# Side-chain swaps at the interface of a nanobody and a DAGKc domain-containing protein

Target, a DAGKc domain-containing protein from Alphaproteobacteria (possibly one domain of it): MIAPSVLDEILVFVNAQGGSADVVPKLREQWASIHFTHCFEDELCLEKPVREGDTANVYVVDGSEHCMKITSDPDFATGVLIAELSE

Starting nanobody (VHH): QVQLQESGGGLVQAGGSLRLSCAASGSSLSRISRGWYRQAPGKEREFVAGISRRGITRYADSVKGRFTISRDNAKNTVYLQMNSLKPEDTAVYYCAVNPFIIDSDGNLIEGDDPYWGQGTQVTVSS

In silico complex, binder last:
């Protein structure tokens, strides 16, 4: 579970730092218990972000089983996927 | 709703080749990620090959070098060219829409709700 207020803080941080892959190590320093990863937004099609930002959207992932899976429900989320927006 | 039609399966002798096709219809989701999965009797469905929305391909180790996935966006169709077929490749092959994305480290992250085709049988005799 990742609280909505934590997702808000992550969004603010990503807006300030930028949505490139370089943001992931910085996020891990701030929220060590959350698994962070990065992709480009144009990899995603049917999934909906939990937060939309200036340079990236935020998705949540469930890594409680063998493989990571994108989820729409923060209550089951163990990780966050930062999806970098492009022109 | 997306509808998938797999074709190209059949019976082939070991060492032979088949080309599977997966045509999607009624969809505005061109360039969505596509994958081929297979299920042999008594086994779980396993990943075979996939192409991401950005066009990045991935293969299971057991088929790498023998199978090639490709995409024709104009026909909304994905192909699986299967060469040097082995009896171990015998399975029902399923096409999937939106089965995964590729993160920046190259890892597969499963999609939320992929669509599955009906499957096509591939049988490789010795």

Residues are numbered sequentially along each chain, without an antibody numbering scheme. The site on the target comprises a strand (Thr37 to Phe40), an acidic helical turn (Asp42, Glu43) and loop segments (Leu44 to Glu47, Cys67 to Ile70). The nanobody's CDR1 lies against Cys45 and Leu46, CDR2 faces the acidic turn, and CDR3 spans the strand and both loop segments.

All structures and binding effects described here are computed estimates, which experiments would have to confirm. Each step is made on the best design so far and compared with it.

## 1. Ile32Met

With Ile32Met in CDR1, the modelled interface improves. Methionine rests against the target's Cys45 and Leu46, as isoleucine did, while the binder's Asp112 loses a backbone hydrogen bond to Glu47. The contacts do not explain the gain, though a flexible, unbranched side chain may fit this nonpolar patch more closely. Met32 is carried forward.

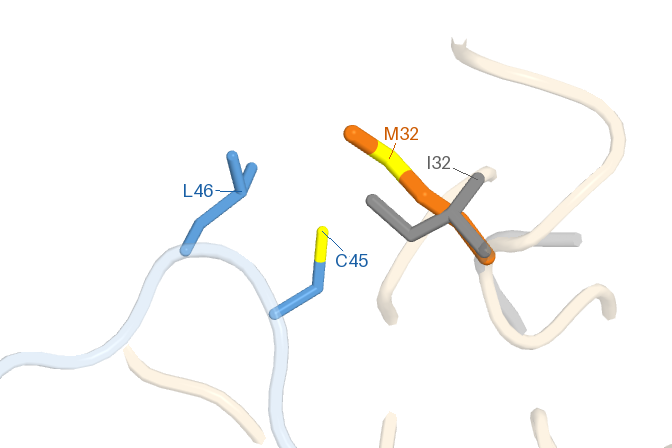
Ile32Met beside Cys45 and Leu46, with the old side chain in gray, the new one in orange and target residues in blue. Throughout, dashed lines are the polar contacts of just the one model drawn; only those that persist from model to model count as bonds in the text.

## 2. Ile109Val

Ile109Val in CDR3 leaves the modelled interface essentially unchanged. Valine keeps isoleucine's contacts with the target's Met68, Lys69 and Ile70, and the binder's Asp112 now touches Ile70. A slightly smaller branched side chain appears to serve equally well, and the design retains Ile109.

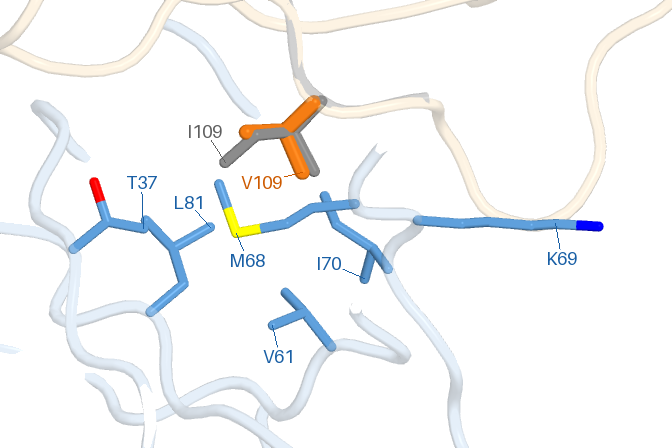
Ile109Val with the target's Met68, Lys69, Ile70 and nearby residues.

## 3. Arg54Tyr

The CDR2 swap Arg54Tyr is computed to be strongly unfavorable. Arginine lies against the target's Phe40, Asp42 and Glu43 and forms a salt bridge with Asp42. The tyrosine variant has no reliably predicted binding position. An aromatic ring might suit Phe40, but it probably cannot replace a positive charge beside the acidic turn.

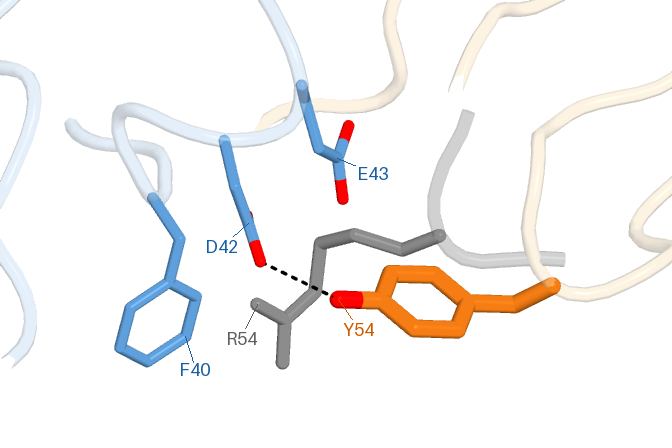
Arg54Tyr with the target's Phe40, Asp42 and Glu43.

## 4. Arg54Asp

Under Arg54Asp, the modelled interface deteriorates sharply. The complex again cannot be predicted with confidence. Aspartate removes the salt bridge and would bring a negative charge toward the target's Asp42 and Glu43. Since neutral tyrosine is also poorly tolerated, losing arginine may be enough to explain the result, even without repulsion. Arg54 stays.

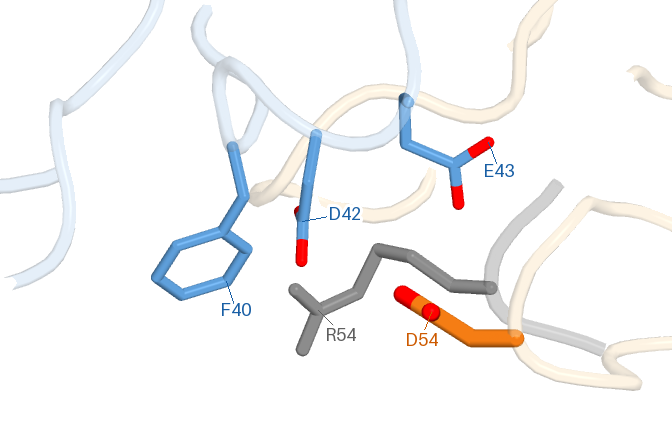
Arg54Asp, laid onto the earlier design's pose, with the target's Phe40, Asp42 and Glu43.

## 5. Arg53Ser/Asn98Ser

Together, Arg53Ser in CDR2 and Asn98Ser in CDR3 are computed to be highly unfavorable. Arg53 hydrogen-bonds to the target's backbone at Asp42 and Leu44 and lies along Glu43 and Cys45. Asn98 touches Leu46 and hydrogen-bonds to Glu47. With serine at both positions, no dependable pose emerges. Serine lacks arginine's reach, but this step cannot divide the loss between the swaps, and neither is kept.

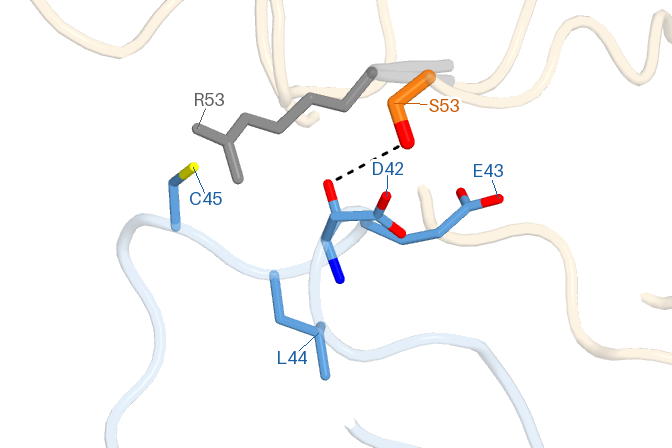
Arg53Ser with the target's Asp42, Glu43, Leu44 and Cys45.

## 6. Ser52Thr/Asn98Ser

The modelled interface deteriorates when Ser52Thr in CDR2 is paired with Asn98Ser. Ser52 hydrogen-bonds to the target's Glu43, whereas Thr52 makes no lasting contact with the target. Ser98 preserves asparagine's contacts with Leu46 and Glu47, and the binder's Arg53 and Arg54 rearrange their packing.

Threonine's extra methyl group may turn its hydroxyl away from Glu43, although neither swap is tested alone. The pair is dropped.

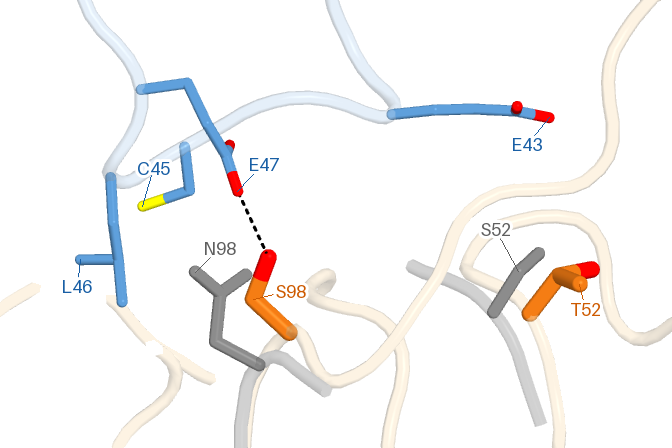
Ser52Thr/Asn98Ser with the target's Glu43, Cys45, Leu46 and Glu47.

## 7. Arg53Phe

Arg53Phe is computed to be unfavorable. Phenylalanine touches the target's Asp42 and bonds to Glu43 through its own backbone, but arginine's hydrogen bonds to the Asp42 and Leu44 backbone disappear, as does the Cys45 contact. The ring has no hydrogen-bond donors, which probably makes it a poor partner for backbone carbonyls.

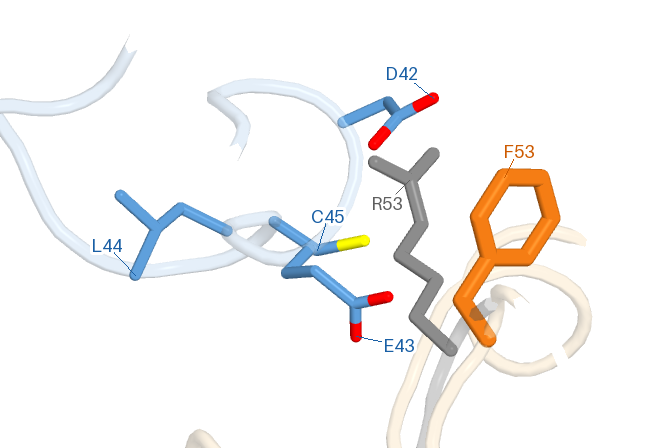
Arg53Phe with the target's Asp42, Glu43, Leu44 and Cys45.

## 8. Ile102Arg

Ile102Arg in CDR3 makes the modelled interface deteriorate severely. Isoleucine only grazes the target's Cys39 and Glu43, yet the arginine variant cannot be placed reliably. Such light contacts do not account for the loss. A long, charged side chain may disturb the shape of CDR3, so a nearby glutamate is not sufficient reason to add arginine.

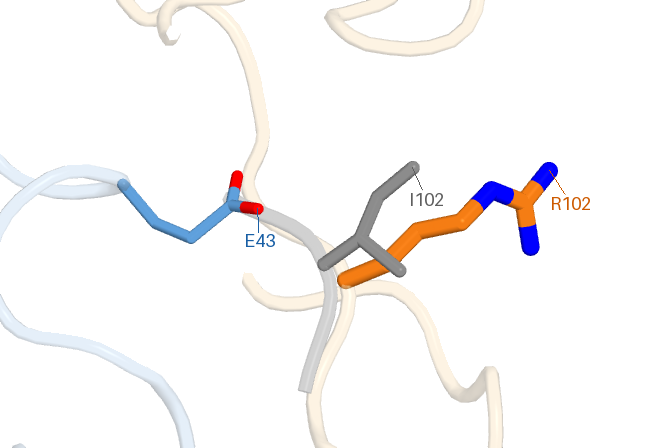
Ile102Arg near the target's Glu43.

## 9. Ile102Val

The effect of Ile102Val is computed to be about neutral. Valine brushes the target's Cys39 and Glu43 just as lightly as isoleucine, and the binder's Tyr115 gains contact with Leu46. The position seems to tolerate a compact, branched, nonpolar residue. The best design so far keeps Ile102.

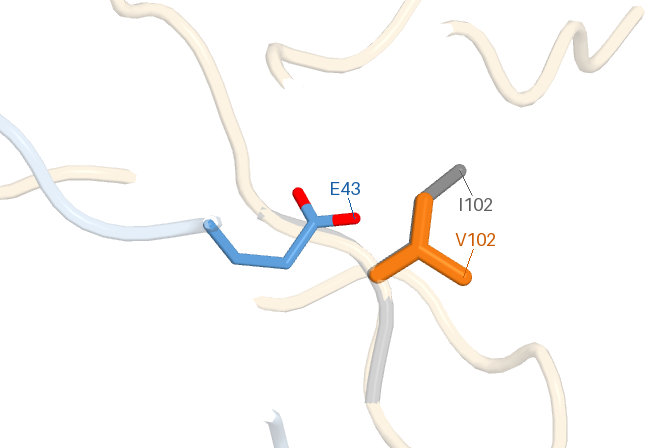
Ile102Val near the target's Glu43.

## 10. Ile101Met

With Ile101Met in CDR3, the modelled interface deteriorates. Methionine retains isoleucine's contacts with the target's Cys39, Glu43 and Leu44 and extends to Leu81, while the binder's Arg53 gives up Cys45 and meets Asp42. The added reach brings no net benefit, perhaps because the longer chain fits less well and shifts the neighboring CDR2. The swap is not adopted.

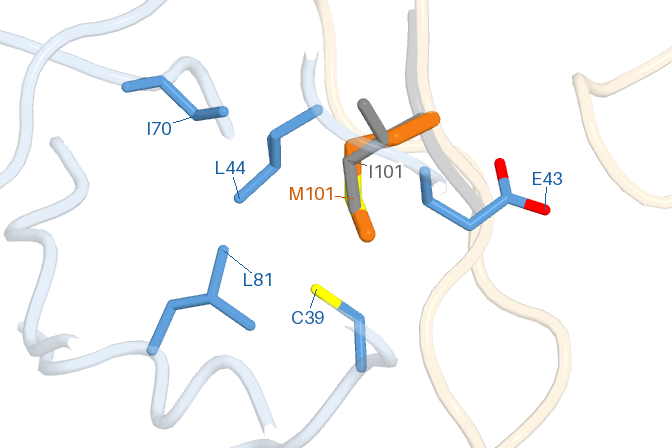
Ile101Met with the target's Cys39, Glu43, Leu44, Ile70 and Leu81.

## 11. Ile109Phe

Ile109Phe is computed to be unfavorable. Phenylalanine keeps the target's Met68 but trades Lys69 and Ile70 for Thr37 and Val61. The binder's Ile101 also loses contact with Cys39, and the CDR2 arginines adjust. Given that valine is tolerated, the ring is probably too bulky for the original position and settles elsewhere at a cost to its neighbors.

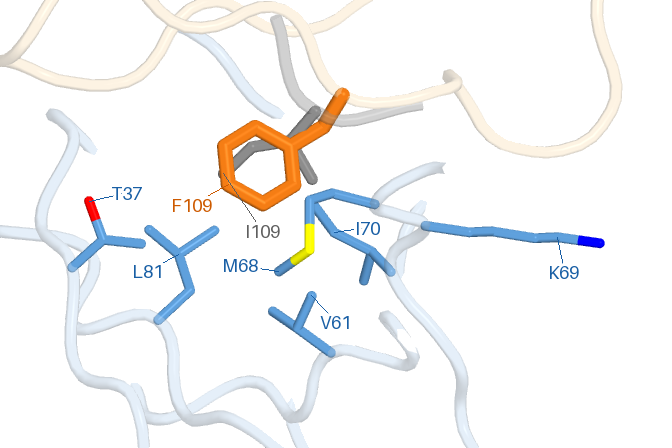
Ile109Phe with the target's Thr37, Val61, Met68, Lys69, Ile70 and Leu81.

## 12. Arg53Leu

The modelled interface deteriorates with Arg53Leu. Like phenylalanine, leucine touches the target's Asp42 and makes a backbone hydrogen bond to Glu43, while arginine's bonds to the Asp42 and Leu44 backbone are lost. Similar results from aromatic and aliphatic residues suggest that arginine's charged, hydrogen-bonding tip is the missing feature. Arg53 remains.

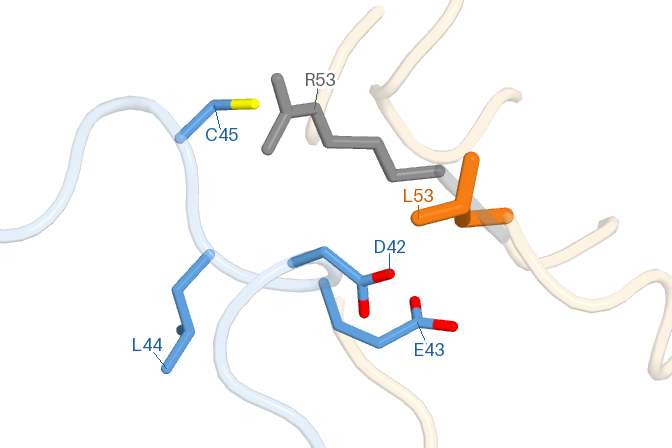
Arg53Leu with the target's Asp42, Glu43, Leu44 and Cys45.

## 13. Gly111Met

Gly111Met in CDR3 is computed to be favorable. Glycine, having no side chain, makes only marginal contact with the target's Glu47 and Lys69. Methionine settles against Glu47 and Ile70, although the binder's Asn98 no longer touches Leu46. The new side chain probably fills vacant space between the target's loop segments. Met111 joins Met32 in the best design so far.

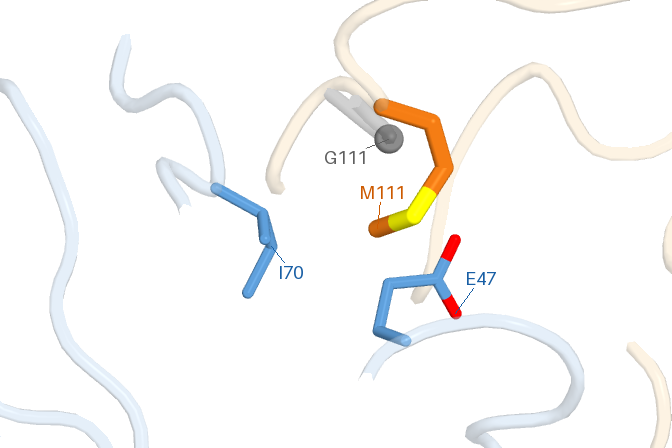
Gly111Met with the target's Glu47 and Ile70.

## 14. Ile101Trp/Asp112Glu

When Ile101Trp and Asp112Glu are combined in CDR3, the modelled interface deteriorates greatly. Before the swaps, Ile101 sits against the target's Cys39, Glu43 and Leu44, and Asp112 forms a salt bridge with Lys69. Afterward, the binding position is uncertain. Tryptophan may be too large, and the longer glutamate may misalign the salt bridge, but their effects cannot be separated. Both are discarded.

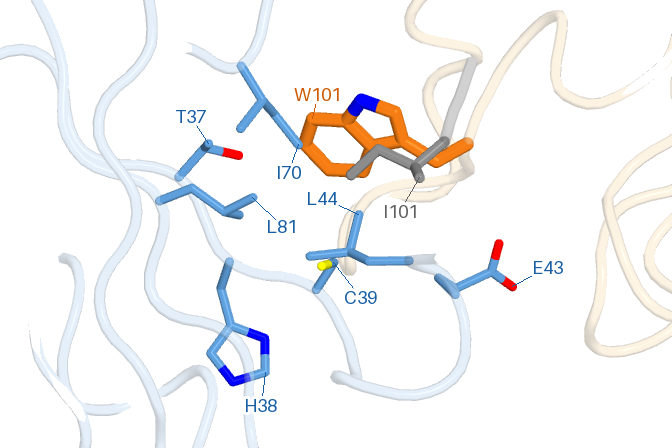
Ile101Trp with Cys39, Glu43, Leu44 and surrounding target residues.

## 15. Ile101Arg

Ile101Arg is computed to be very unfavorable. No trustworthy pose is obtained to replace isoleucine's packing against the target's Cys39, Glu43 and Leu44. Despite the glutamate, the surroundings are largely nonpolar, and a long, charged side chain is probably difficult to bury there.

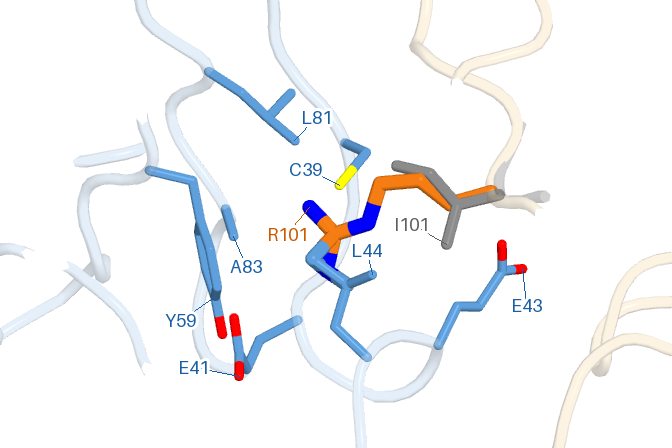
Ile101Arg with Cys39, Glu43, Leu44, Leu81 and nearby target residues.

## 16. Glu110Ser

Following Glu110Ser in CDR3, the modelled interface deteriorates. Serine preserves the backbone-to-backbone hydrogen bonds with the target's Met68 and Ile70, along with the Lys69 contact, but no longer reaches Cys67. The binder's Ser52 also loses its bond to Glu43. Glutamate's length, and perhaps its charge near Lys69, thus appear to add to the backbone pairing. Glu110 is retained.

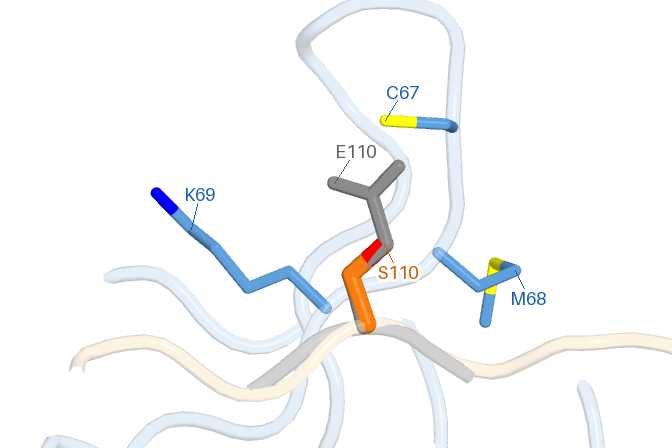
Glu110Ser with the target's Cys67, Met68 and Lys69.

## 17. Ile101Leu/Ile102Val

With Ile101Leu/Ile102Val, the modelled interface improves greatly. Leucine keeps isoleucine's contacts with the target's Cys39, Glu43 and Leu44 and adds Ile70. Position 102, previously in slight contact only, now makes a backbone hydrogen bond to Glu43.

Ile102Val alone was neutral in step 9, before Met111 was present, which points to leucine or the combination as the source of the gain. Leucine has the same size as isoleucine but branches farther from the backbone, which may seat the loop better. Both swaps are carried forward.

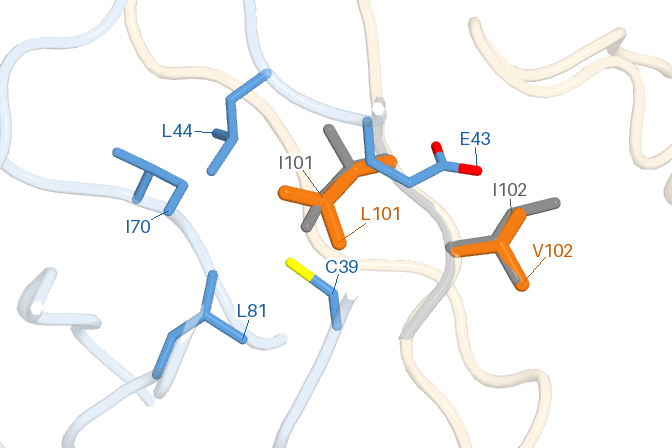
Ile101Leu/Ile102Val with the target's Cys39, Glu43, Leu44, Ile70 and Leu81.

## 18. Asn98Asp

Asn98Asp is computed to be strongly unfavorable. Asparagine hydrogen-bonds to the target's Glu47, whereas aspartate places a negative charge beside that carboxylate. The binder's Leu101 also loses contact with Glu43. The two side chains are nearly identical in shape, so repulsion and the loss of a hydrogen-bond donor are the likely causes. Asn98 stays.

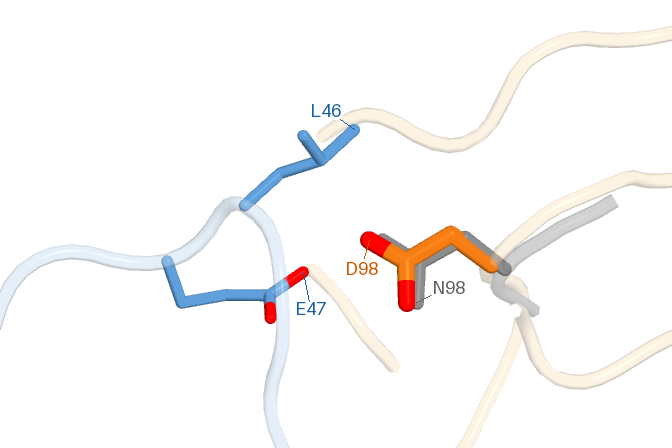
Asn98Asp with the target's Leu46 and Glu47.

## Final design

The best design overall comes from step 17 and carries Ile32Met/Ile101Leu/Ile102Val/Gly111Met. Its modelled interface is greatly improved over the start and is predicted with confidence.

Final nanobody: QVQLQESGGGLVQAGGSLRLSCAASGSSLSRMSRGWYRQAPGKEREFVAGISRRGITRYADSVKGRFTISRDNAKNTVYLQMNSLKPEDTAVYYCAVNPFLVDSDGNLIEMDDPYWGQGTQVTVSS

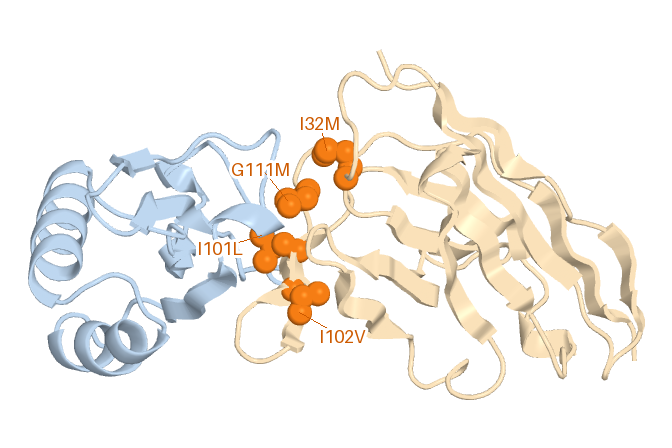
The whole final complex, with the target in pale blue, the binder in pale orange and the side chains that differ from the start as orange spheres.

## What the predictions favor for this target

At the target's acidic turn, the predictions favor positive charge and hydrogen-bond donors from CDR2. The binder's Arg54 pairs with Asp42, Arg53 bonds to the Asp42 and Leu44 backbone, and Ser52 bonds to Glu43. At the binder's position 98, they favor a neutral donor such as asparagine for the target's Glu47.

The nonpolar contacts are predicted to need well-fitted, nonaromatic side chains. Leucine at the binder's position 101, accompanied by valine at 102, links the target's Cys39 and Leu44 with Ile70. Isoleucine or valine at 109 suits Met68 to Ile70. Methionine at 32 covers Cys45 and Leu46, and methionine at 111 lies against Leu44 and Glu47 in the final model.

CDR3 also supplies polar anchors. The binder's Glu110 pairs with the backbone of Met68 and Ile70 and is favored over serine, while Asp112 forms a salt bridge with Lys69. Asp103 and Ser104 hydrogen-bond to the target's Thr37 and His38, though neither is varied here.

The predictions argue against replacing the arginines at 53 and 54, placing negative charge at 54 or 98, putting arginine at 101 or 102, and introducing methionine at 101 or phenylalanine at 109. Added bulk is favorable where there appears to be room, as at 111, whereas position 101 seems to depend on side-chain shape.